# Shaping a nanobody against a DUF1344 protein

An aspartate sits at the end of a strand on our target, offering its carboxylate to nearby hydroxyl groups. The target is a DUF1344 domain-containing protein from Phyllobacteriaceae, possibly just one domain of it, and the binder is a 120-residue nanobody. Every structure and outcome here comes from computer prediction rather than experiment.

Target sequence: MKKTLATAAALLALVGSAYAATVAGKIEAIDPATKSITLDDGKIYQLPPEASLTHLKVGAKVNVTVDDKTGTVTSIAKGS

Starting nanobody: QVQLQESGGGLVQPGGSLRLSCAASGSISSINVMGWYRQTPGNQRELVATITSSGSTNYADSLKGRFTISRENAENTVYLQMNSLKPEDTAIYYCKYQGARNVYRSESYWGQGTQVTVSS

Structure prediction before any mutation:
Amino acid sequence: MKKTLATAAALLALVGSAYAATVAGKIEAIDPATKSITLDDGKIYQLPPEASLTHLKVGAKVNVTVDDKTGTVTSIAKGS
Amino acid sequence: QVQLQESGGGLVQPGGSLRLSCAASGSISSINVMGWYRQTPGNQRELVATITSSGSTNYADSLKGRFTISRENAENTVYLQMNSLKPEDTAIYYCKYQGARNVYRSESYWGQGTQVTVSS
Repeated sequence: MKKTLATAAALLALVGSAYAATVAGKIEAIDPATKSITLDDGKIYQLPPEASLTHLKVGAKVNVTVDDKTGTVTSIAKGS
Repeated sequence: QVQLQESGGGLVQPGGSLRLSCAASGSISSINVMGWYRQTPGNQRELVATITSSGSTNYADSLKGRFTISRENAENTVYLQMNSLKPEDTAIYYCKYQGARNVYRSESYWGQGTQVTVSS
């Protein structure tokens, strides 16, 4: 009887996990008017309205975390 | 699709100037970035300058002060004014277009490149 289990609950929890993708790249453009940055992967990334862009510089290597459902940047960290 | 037409390259003496042009045509996104990159043999393409459709300009630190990027949005054309050219500026210069189609999709296109040669 013990298969009761925990097994079913674990499967449900894993299915509900949010997807966040981390993209490494070099910043090629910063646009304060649209709150976006462009990386050398050819993509334009949207930041939330409250984000500050003043610490970002073109040429900097960054790791950008993106909410897979909305496509919006959730964090930016310095890359190596 | 987007097509890019570059022009303005050539041979120039050290200290001289050139103006590169890149006209984009086709399905141009309202949010886009155009820019110039350069490549020497054996090396990766190097960012020179970018300009966004809103007019924000960005430059590689090493080229600050000698090159100016500008844009005519009505004609989807970007320009690179290169002044005080040095032999180390010799490269193939490529135009790049990056457009946002929606929050998930972006697309990019490269021009064919135009040669700039700075030599005595």

Numbering runs sequentially along each chain, without an antibody scheme. The aspartate is the target's Asp31, which accepts hydrogen bonds from Thr52, Ser54 and Ser56 in CDR2, one of the nanobody's binding loops. The target's Glu28 meets the binder's Tyr37, Thr50 and Lys96, while CDR3 lies along target residues Gly42 to Ile44 and reaches the loop at Lys69 to Gly71.

Each variant is built on, and compared with, the working design, meaning the best so far.

## Histidine in place of Ile31, glycine in place of Val103, glutamine in place of Tyr104

Predicted binding is improved, and this variant becomes the working design. In CDR1, His31 brushes the target's Thr34 as well as the Ile44 that isoleucine grazed. In CDR3, Tyr104 had packed against the target's Thr70 and Gly71 and hydrogen-bonded to that loop's backbone, whereas Gln104 uses its own backbone to bond with the target's Lys43. Gly103 also shifts toward Lys43. CDR3 appears to resettle, but no single change can be credited.

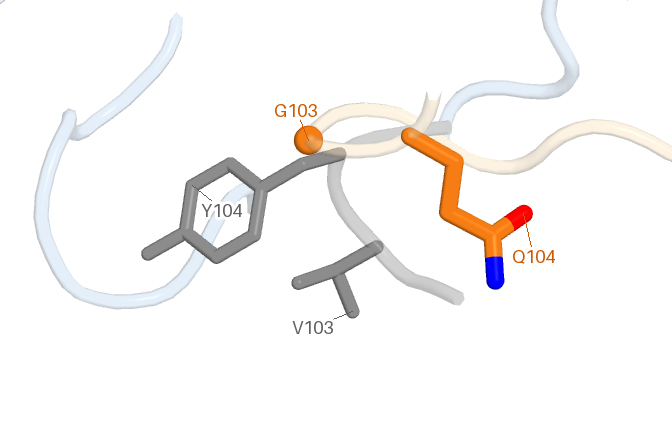
Gln104 and Gly103, with old side chains gray and new ones orange; target residues, blue in these close-ups, are too distant to appear here. The close-ups each come from a single predicted structure, whose polar contacts are dashed; only those that persist from model to model count as bonds in the text.

## Isoleucine in place of Gln98

With this CDR3 change, predicted affinity increases. Glutamine hydrogen-bonded to the backbone of the target's Leu39 and rested on Gly42. Isoleucine gives up the bond but covers Gly42, Lys43 and Ile44. A branched hydrocarbon probably suits this stretch because glycine leaves room for a close approach and its neighbors offer nonpolar surface. Ile98 is carried forward.

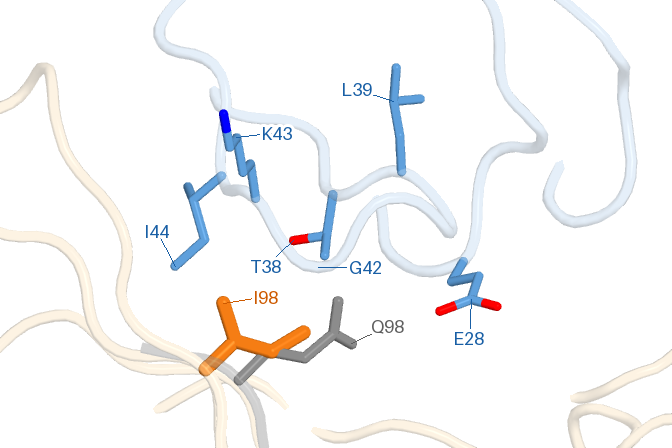
Isoleucine in place of Gln98, beside target residues Leu39 and Gly42 to Ile44.

## Alanine in place of Ser54, glutamine in place of Ala100, glycine in place of Ser106

This variant is predicted to bind more weakly and is set aside. Ala54 lacks the hydroxyl that bonded to the target's Asp31. Gly106 loses serine's packing on the target's Lys43 and its hydrogen bond to the Ile44 backbone. Gln100 finds no lasting partner, and the binder's Leu47 slips off the target's Glu28. The missing hydroxyls are plausible causes, though their effects cannot be separated here.

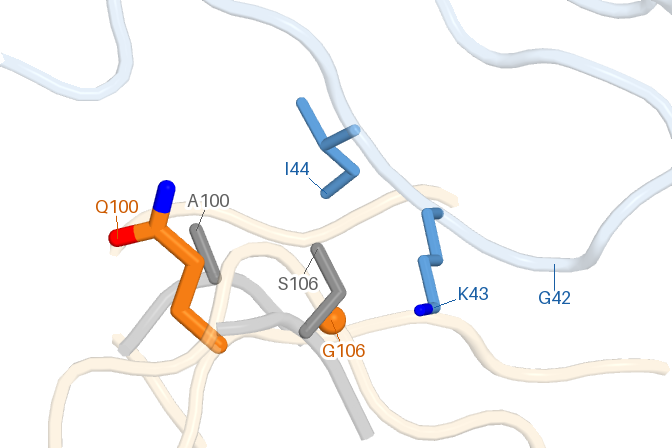
Gly106 and Gln100 near the target's Gly42, Lys43 and Ile44.

## Glutamate in place of Ser106

Predicted binding is reduced, so serine stays. One might expect glutamate to pair with the target's Lys43, but it only skims that residue and Gly42, and the bond to the Ile44 backbone disappears. A short hydroxyl side chain seems to fit this strand better than a long, charged one.

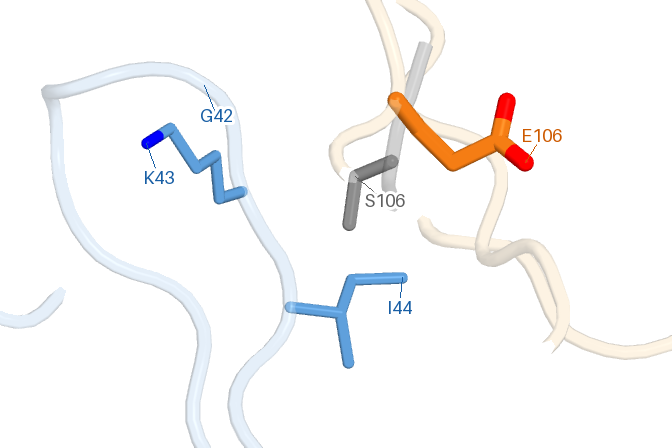
Glutamate in place of Ser106, with target residues Gly42 to Ile44.

## Lysine in place of Gln104

Predicted binding is essentially unchanged, and the working design keeps glutamine. Gln104 now lies against the target's Gly71, while lysine makes no consistent contact. That packing apparently contributes little in this setting.

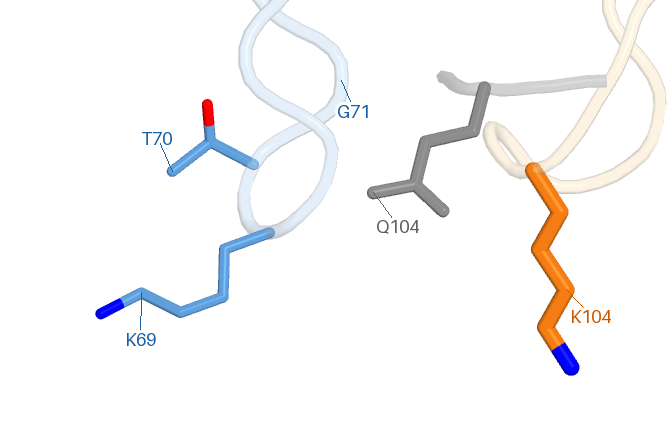
Lysine in place of Gln104, near the target's Lys69, Thr70 and Gly71.

## Lysine in place of Ser56

Predicted affinity decreases sharply, and the change is dropped. Serine packs against the target's Asp31 and hydrogen-bonds to it; with lysine, the binder cannot be placed reliably. Opposite charges are no guarantee of a salt bridge, and lysine is probably too long for this close approach.

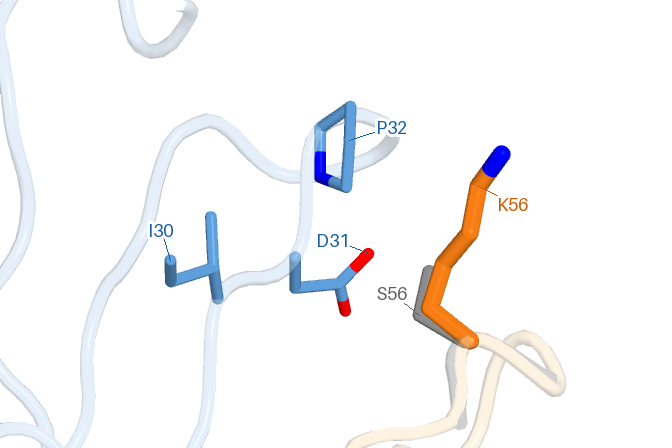
Lysine in place of Ser56, overlaid on the earlier pose beside the target's Ile30, Asp31 and Pro32.

## Leucine in place of Val33

This CDR1 change is predicted to destabilize the complex greatly, so valine remains. Val33 sits against the target's Ile44, but the leucine variant has no dependable binding orientation. Both residues are hydrophobic, which suggests that leucine's extra length or different branching is the problem.

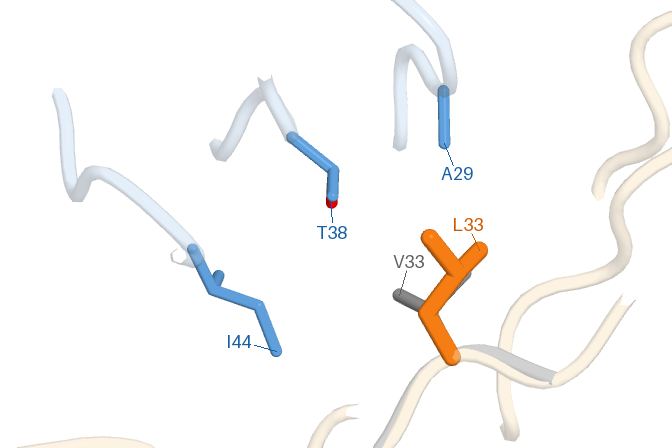
Leucine in place of Val33, overlaid on the earlier pose with the target's Ala29, Thr38 and Ile44.

## Asparagine in place of Thr50, proline in place of Thr52, proline in place of Ile98

Predicted binding is greatly reduced, and none of these is kept. Thr50 had bonded to the target's Glu28 backbone, Thr52 to Asp31, and Ile98 had covered Gly42 to Ile44. No trustworthy arrangement emerges for the variant. Proline restricts the backbone and cannot donate a hydrogen bond, so it may disturb both loops, although Asn50 could also contribute.

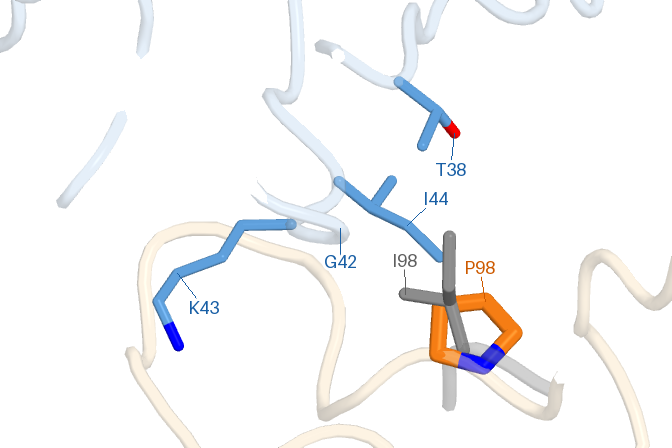
Proline in place of Ile98, with the target's Thr38 and Gly42 to Ile44.

## Aspartate in place of Asn58, lysine in place of Gln104, histidine in place of Arg105

Together these are predicted to stabilize the complex, and all enter the working design. In CDR2, Asp58 retains asparagine's hydrogen bond to the target's Ile30 backbone and its packing on the target's Val58, but leaves Ala29. Nearby, the binder's Thr50 gains packing on Glu28, and its Ser56 switches its hydrogen bond from Asp31 to the Ile30 backbone.

Lys104 touches the target's Thr70 instead of Gly71, and neither arginine nor histidine at 105 holds a contact. Since Lys104 alone made little difference, the gain may involve the other changes or the combination.

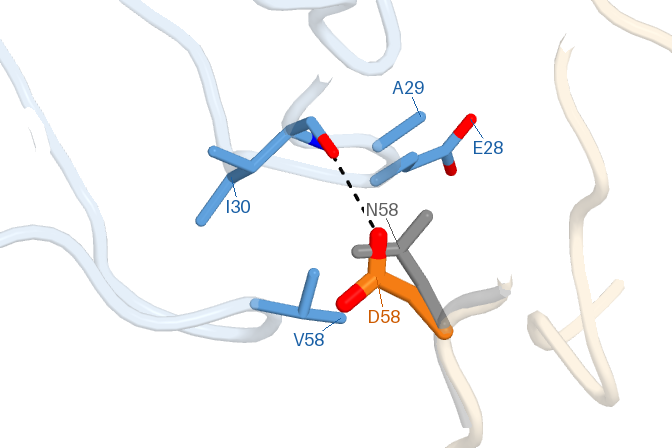
Aspartate in place of Asn58, among the target's Glu28, Ala29, Ile30 and Val58.

## Valine in place of Gly103

The nanobody is predicted to bind more tightly, and valine is retained. Glycine had no stable contact, whereas valine packs on the target's Gly71 and may also stiffen CDR3. This restores the starting residue, a reminder that a change made within a successful group need not be helpful itself.

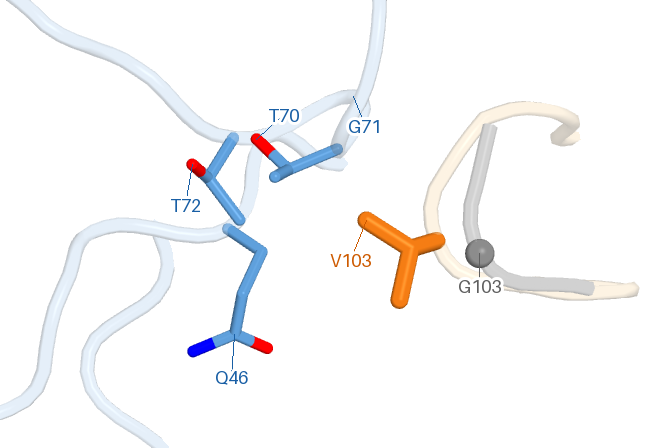
Valine in place of Gly103, near the target's Gln46 and Thr70 to Thr72.

## Glutamate in place of Asn32, tyrosine in place of Lys96, leucine in place of Ser108

Predicted affinity decreases steeply, and the variant is discarded without a reliable model of its complex. The old contacts are too light to explain this: Asn32 grazes the target's Ile44, Ser108 its Gly42, and Lys96 now only skirts Glu28, Asp40 and Gly42. Removing a positive charge and adding a negative one may be costly against this acidic surface.

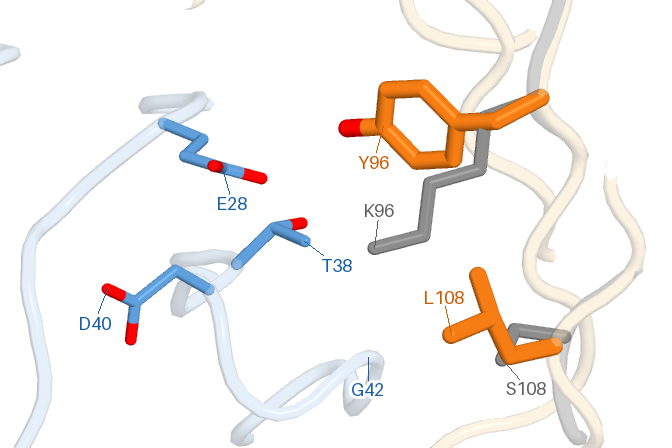
Tyr96 and Leu108, overlaid on the earlier pose near the target's Glu28, Thr38, Asp40 and Gly42.

## Tyrosine in place of Ser54

The variant is predicted to bind far more weakly, so Ser54 stays. Its hydrogen bond to the target's Asp31 gives way to an uncertain placement of the whole binder. Tyrosine also has a hydroxyl, but carries it beyond a bulky ring, probably too far out to serve.

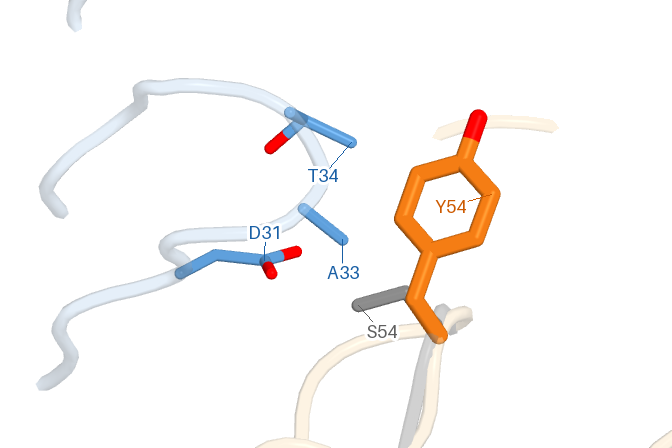
Tyrosine in place of Ser54, overlaid on the earlier pose with the target's Asp31, Ala33 and Thr34.

## Isoleucine in place of Ser54, aspartate in place of Ala100, aspartate in place of Lys104

Predicted binding is much reduced, no convincing complex forms, and the working design stands. Isoleucine cannot replace serine's bond to the target's Asp31, and Asp100 brings charge to where alanine brushed the hydrophobic Ile44. Lys104, which in the working design bonds to the backbone of the target's Asp68 and Lys69, has its charge reversed. Any of these could be responsible.

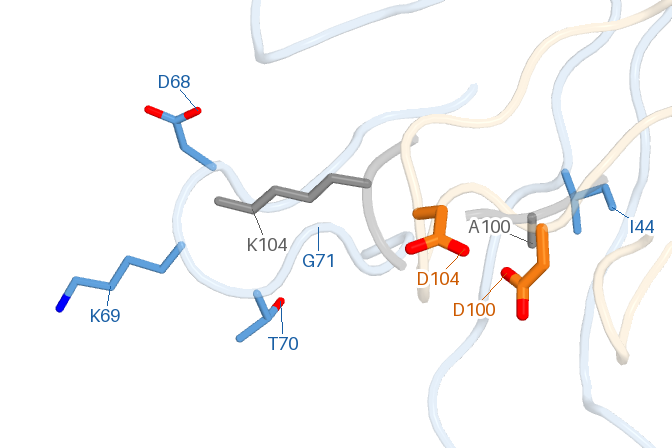
Asp104 and Asp100, overlaid on the earlier pose with the target's Ile44 and Asp68 to Gly71.

## Lysine in place of Gly99

This CDR3 change is predicted to destabilize the complex severely and is not adopted. Glycine only grazes the target's Ile44, yet with lysine the binding geometry becomes unclear. Perhaps there is no room for a side chain, or the loop needs glycine's backbone freedom.

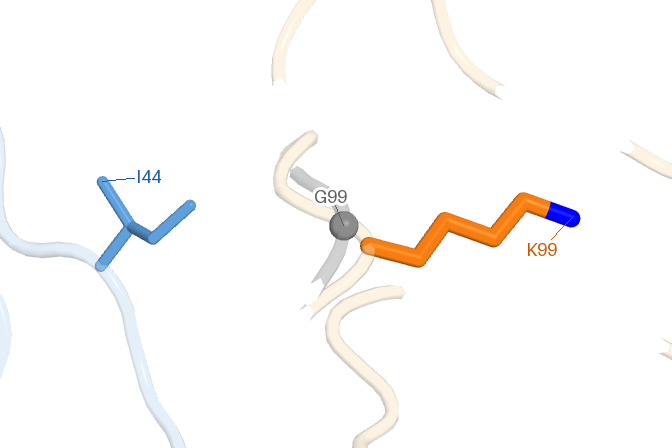
Lysine in place of Gly99, overlaid on the earlier pose beside the target's Ile44.

## Serine in place of His31, leucine in place of Lys96, phenylalanine in place of Ser106

Predicted affinity decreases greatly, and this variant, which lacks a credible docked structure, is left behind. In the working design, the binder's His31 packs on the target's Thr34 and Ile44 and hydrogen-bonds to Ser36, a span serine is unlikely to cover. Leu96 removes the charge near the target's Glu28, and Phe106 swaps the hydroxyl beside Ile44 for a large ring. The blame cannot be apportioned.

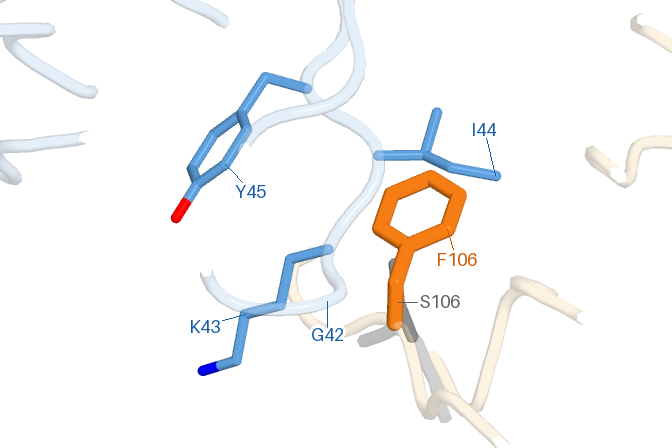
Phenylalanine in place of Ser106, overlaid on the earlier pose with target residues Gly42 to Tyr45.

## Serine in place of Thr52, alanine in place of Ser56, glycine in place of Ser106

Predicted binding is reduced, and the changes are not kept. Ser52 preserves threonine's contacts with the target's Asp31, but Ala56 and Gly106 lose the bonds to the Ile30 and Ile44 backbones, respectively. The binder's Lys104 also lets go of the target's Asp68 to Gly71 loop. New packing by Ile98 on the target's Thr38, and by Ala100 on Ile44, apparently does not compensate.

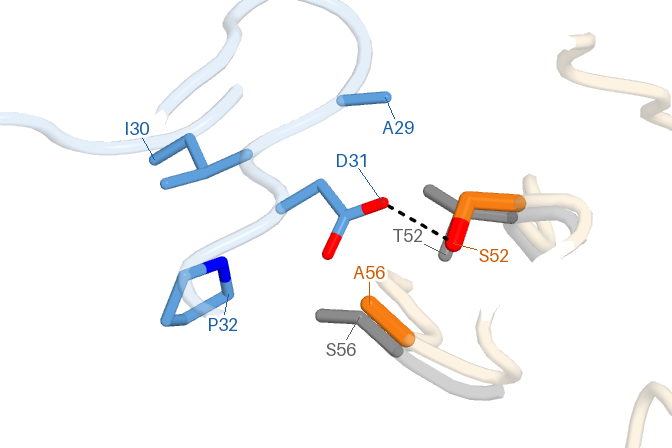
Ala56 and Ser52 beside target residues Ala29 to Pro32.

## Asparagine in place of Ser56, glycine in place of Tyr59, aspartate in place of Ser106

This combination is predicted to bind much more weakly and is rejected. Asn56 still bonds to the target's Ile30 backbone but packs on Pro32 instead of Asp31. Asp106 keeps touching Lys43 while losing the Ile44 bond. The binder's His31 leaves Ile44 and gains a bond to Thr34, and its Lys104 loses its bonds to the target's backbone. Position 59 barely reaches the target's Val58 either way, though glycine might loosen the nanobody itself.

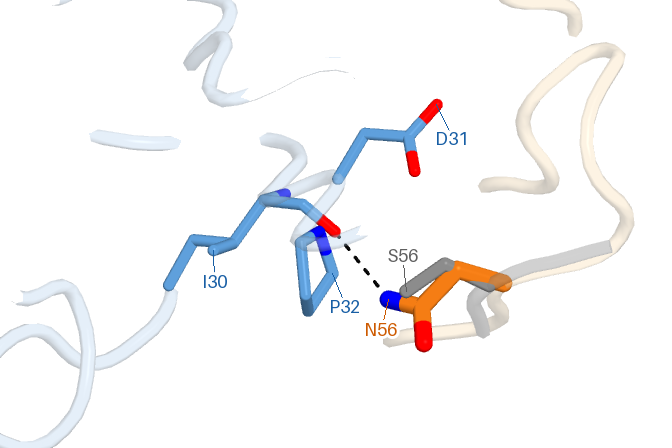
Asparagine in place of Ser56, with the target's Ile30, Asp31 and Pro32.

## Glutamine in place of Ile98

Predicted affinity decreases markedly, so isoleucine stays. Without its packing across the target's Gly42 to Ile44, the model settles on no clear complex. The starting nanobody did dock with glutamine here, which suggests that the revised interface has come to depend on the nonpolar contact.

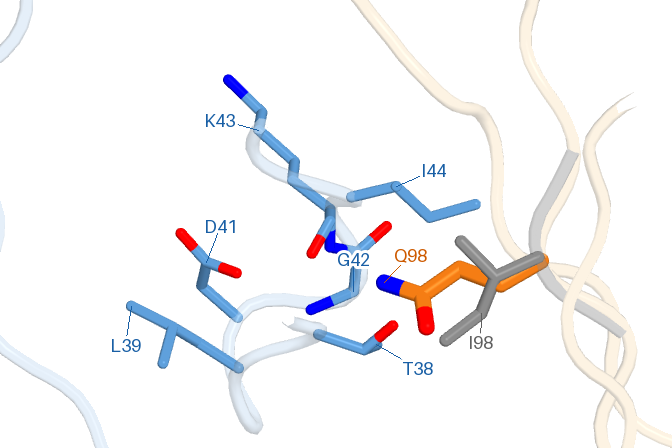
Glutamine in place of Ile98, overlaid on the earlier pose near the target's Thr38, Leu39 and Asp41 to Ile44.

## The resulting design

The best design overall is the one reached with valine in place of Gly103. It differs from the start by His31, Asp58, Ile98, Lys104 and His105. Its interface is modelled with confidence, and its predicted binding is greatly improved.

Final nanobody: QVQLQESGGGLVQPGGSLRLSCAASGSISSHNVMGWYRQTPGNQRELVATITSSGSTDYADSLKGRFTISRENAENTVYLQMNSLKPEDTAIYYCKYIGARNVKHSESYWGQGTQVTVSS

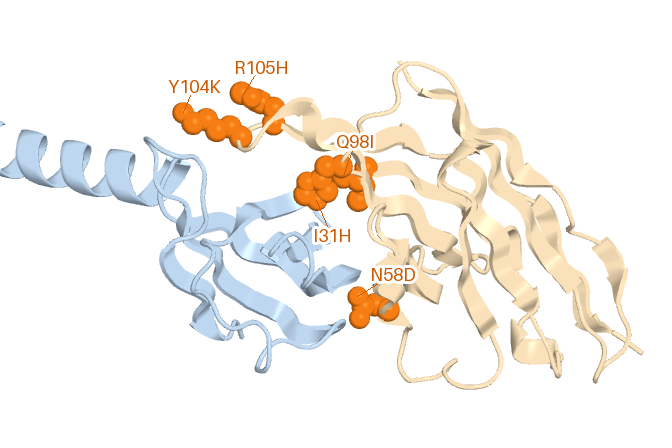
The whole complex, with the target pale blue, the binder pale orange and side chains that differ from the start as orange spheres.

## What the target wants from a binder

Around the target's Ile30 and Asp31, the predictions favor small hydroxyl side chains at binder positions 52, 54 and 56, with Asp58 alongside. The target's Glu28 is held by Tyr37, Leu47 and Thr50.

Along the target's Gly42 to Ile44, they favor isoleucine at binder position 98, valine at 33, glycine at 99 and a serine at 106 that bonds to the backbone. Valine at 103 is preferred to glycine against the target's Gly71. The binder's His31 and Lys104 add hydrogen bonds at the edges, though neither shows a benefit in isolation.

The predictions argue against long or bulky side chains at 54, 56 and 99, leucine at 33, glutamine at 98 and giving up Ser106. Replacing Lys96 also looks risky, on the weaker evidence of grouped changes. Above all, they favor a close fit over an added charge that merely looks complementary.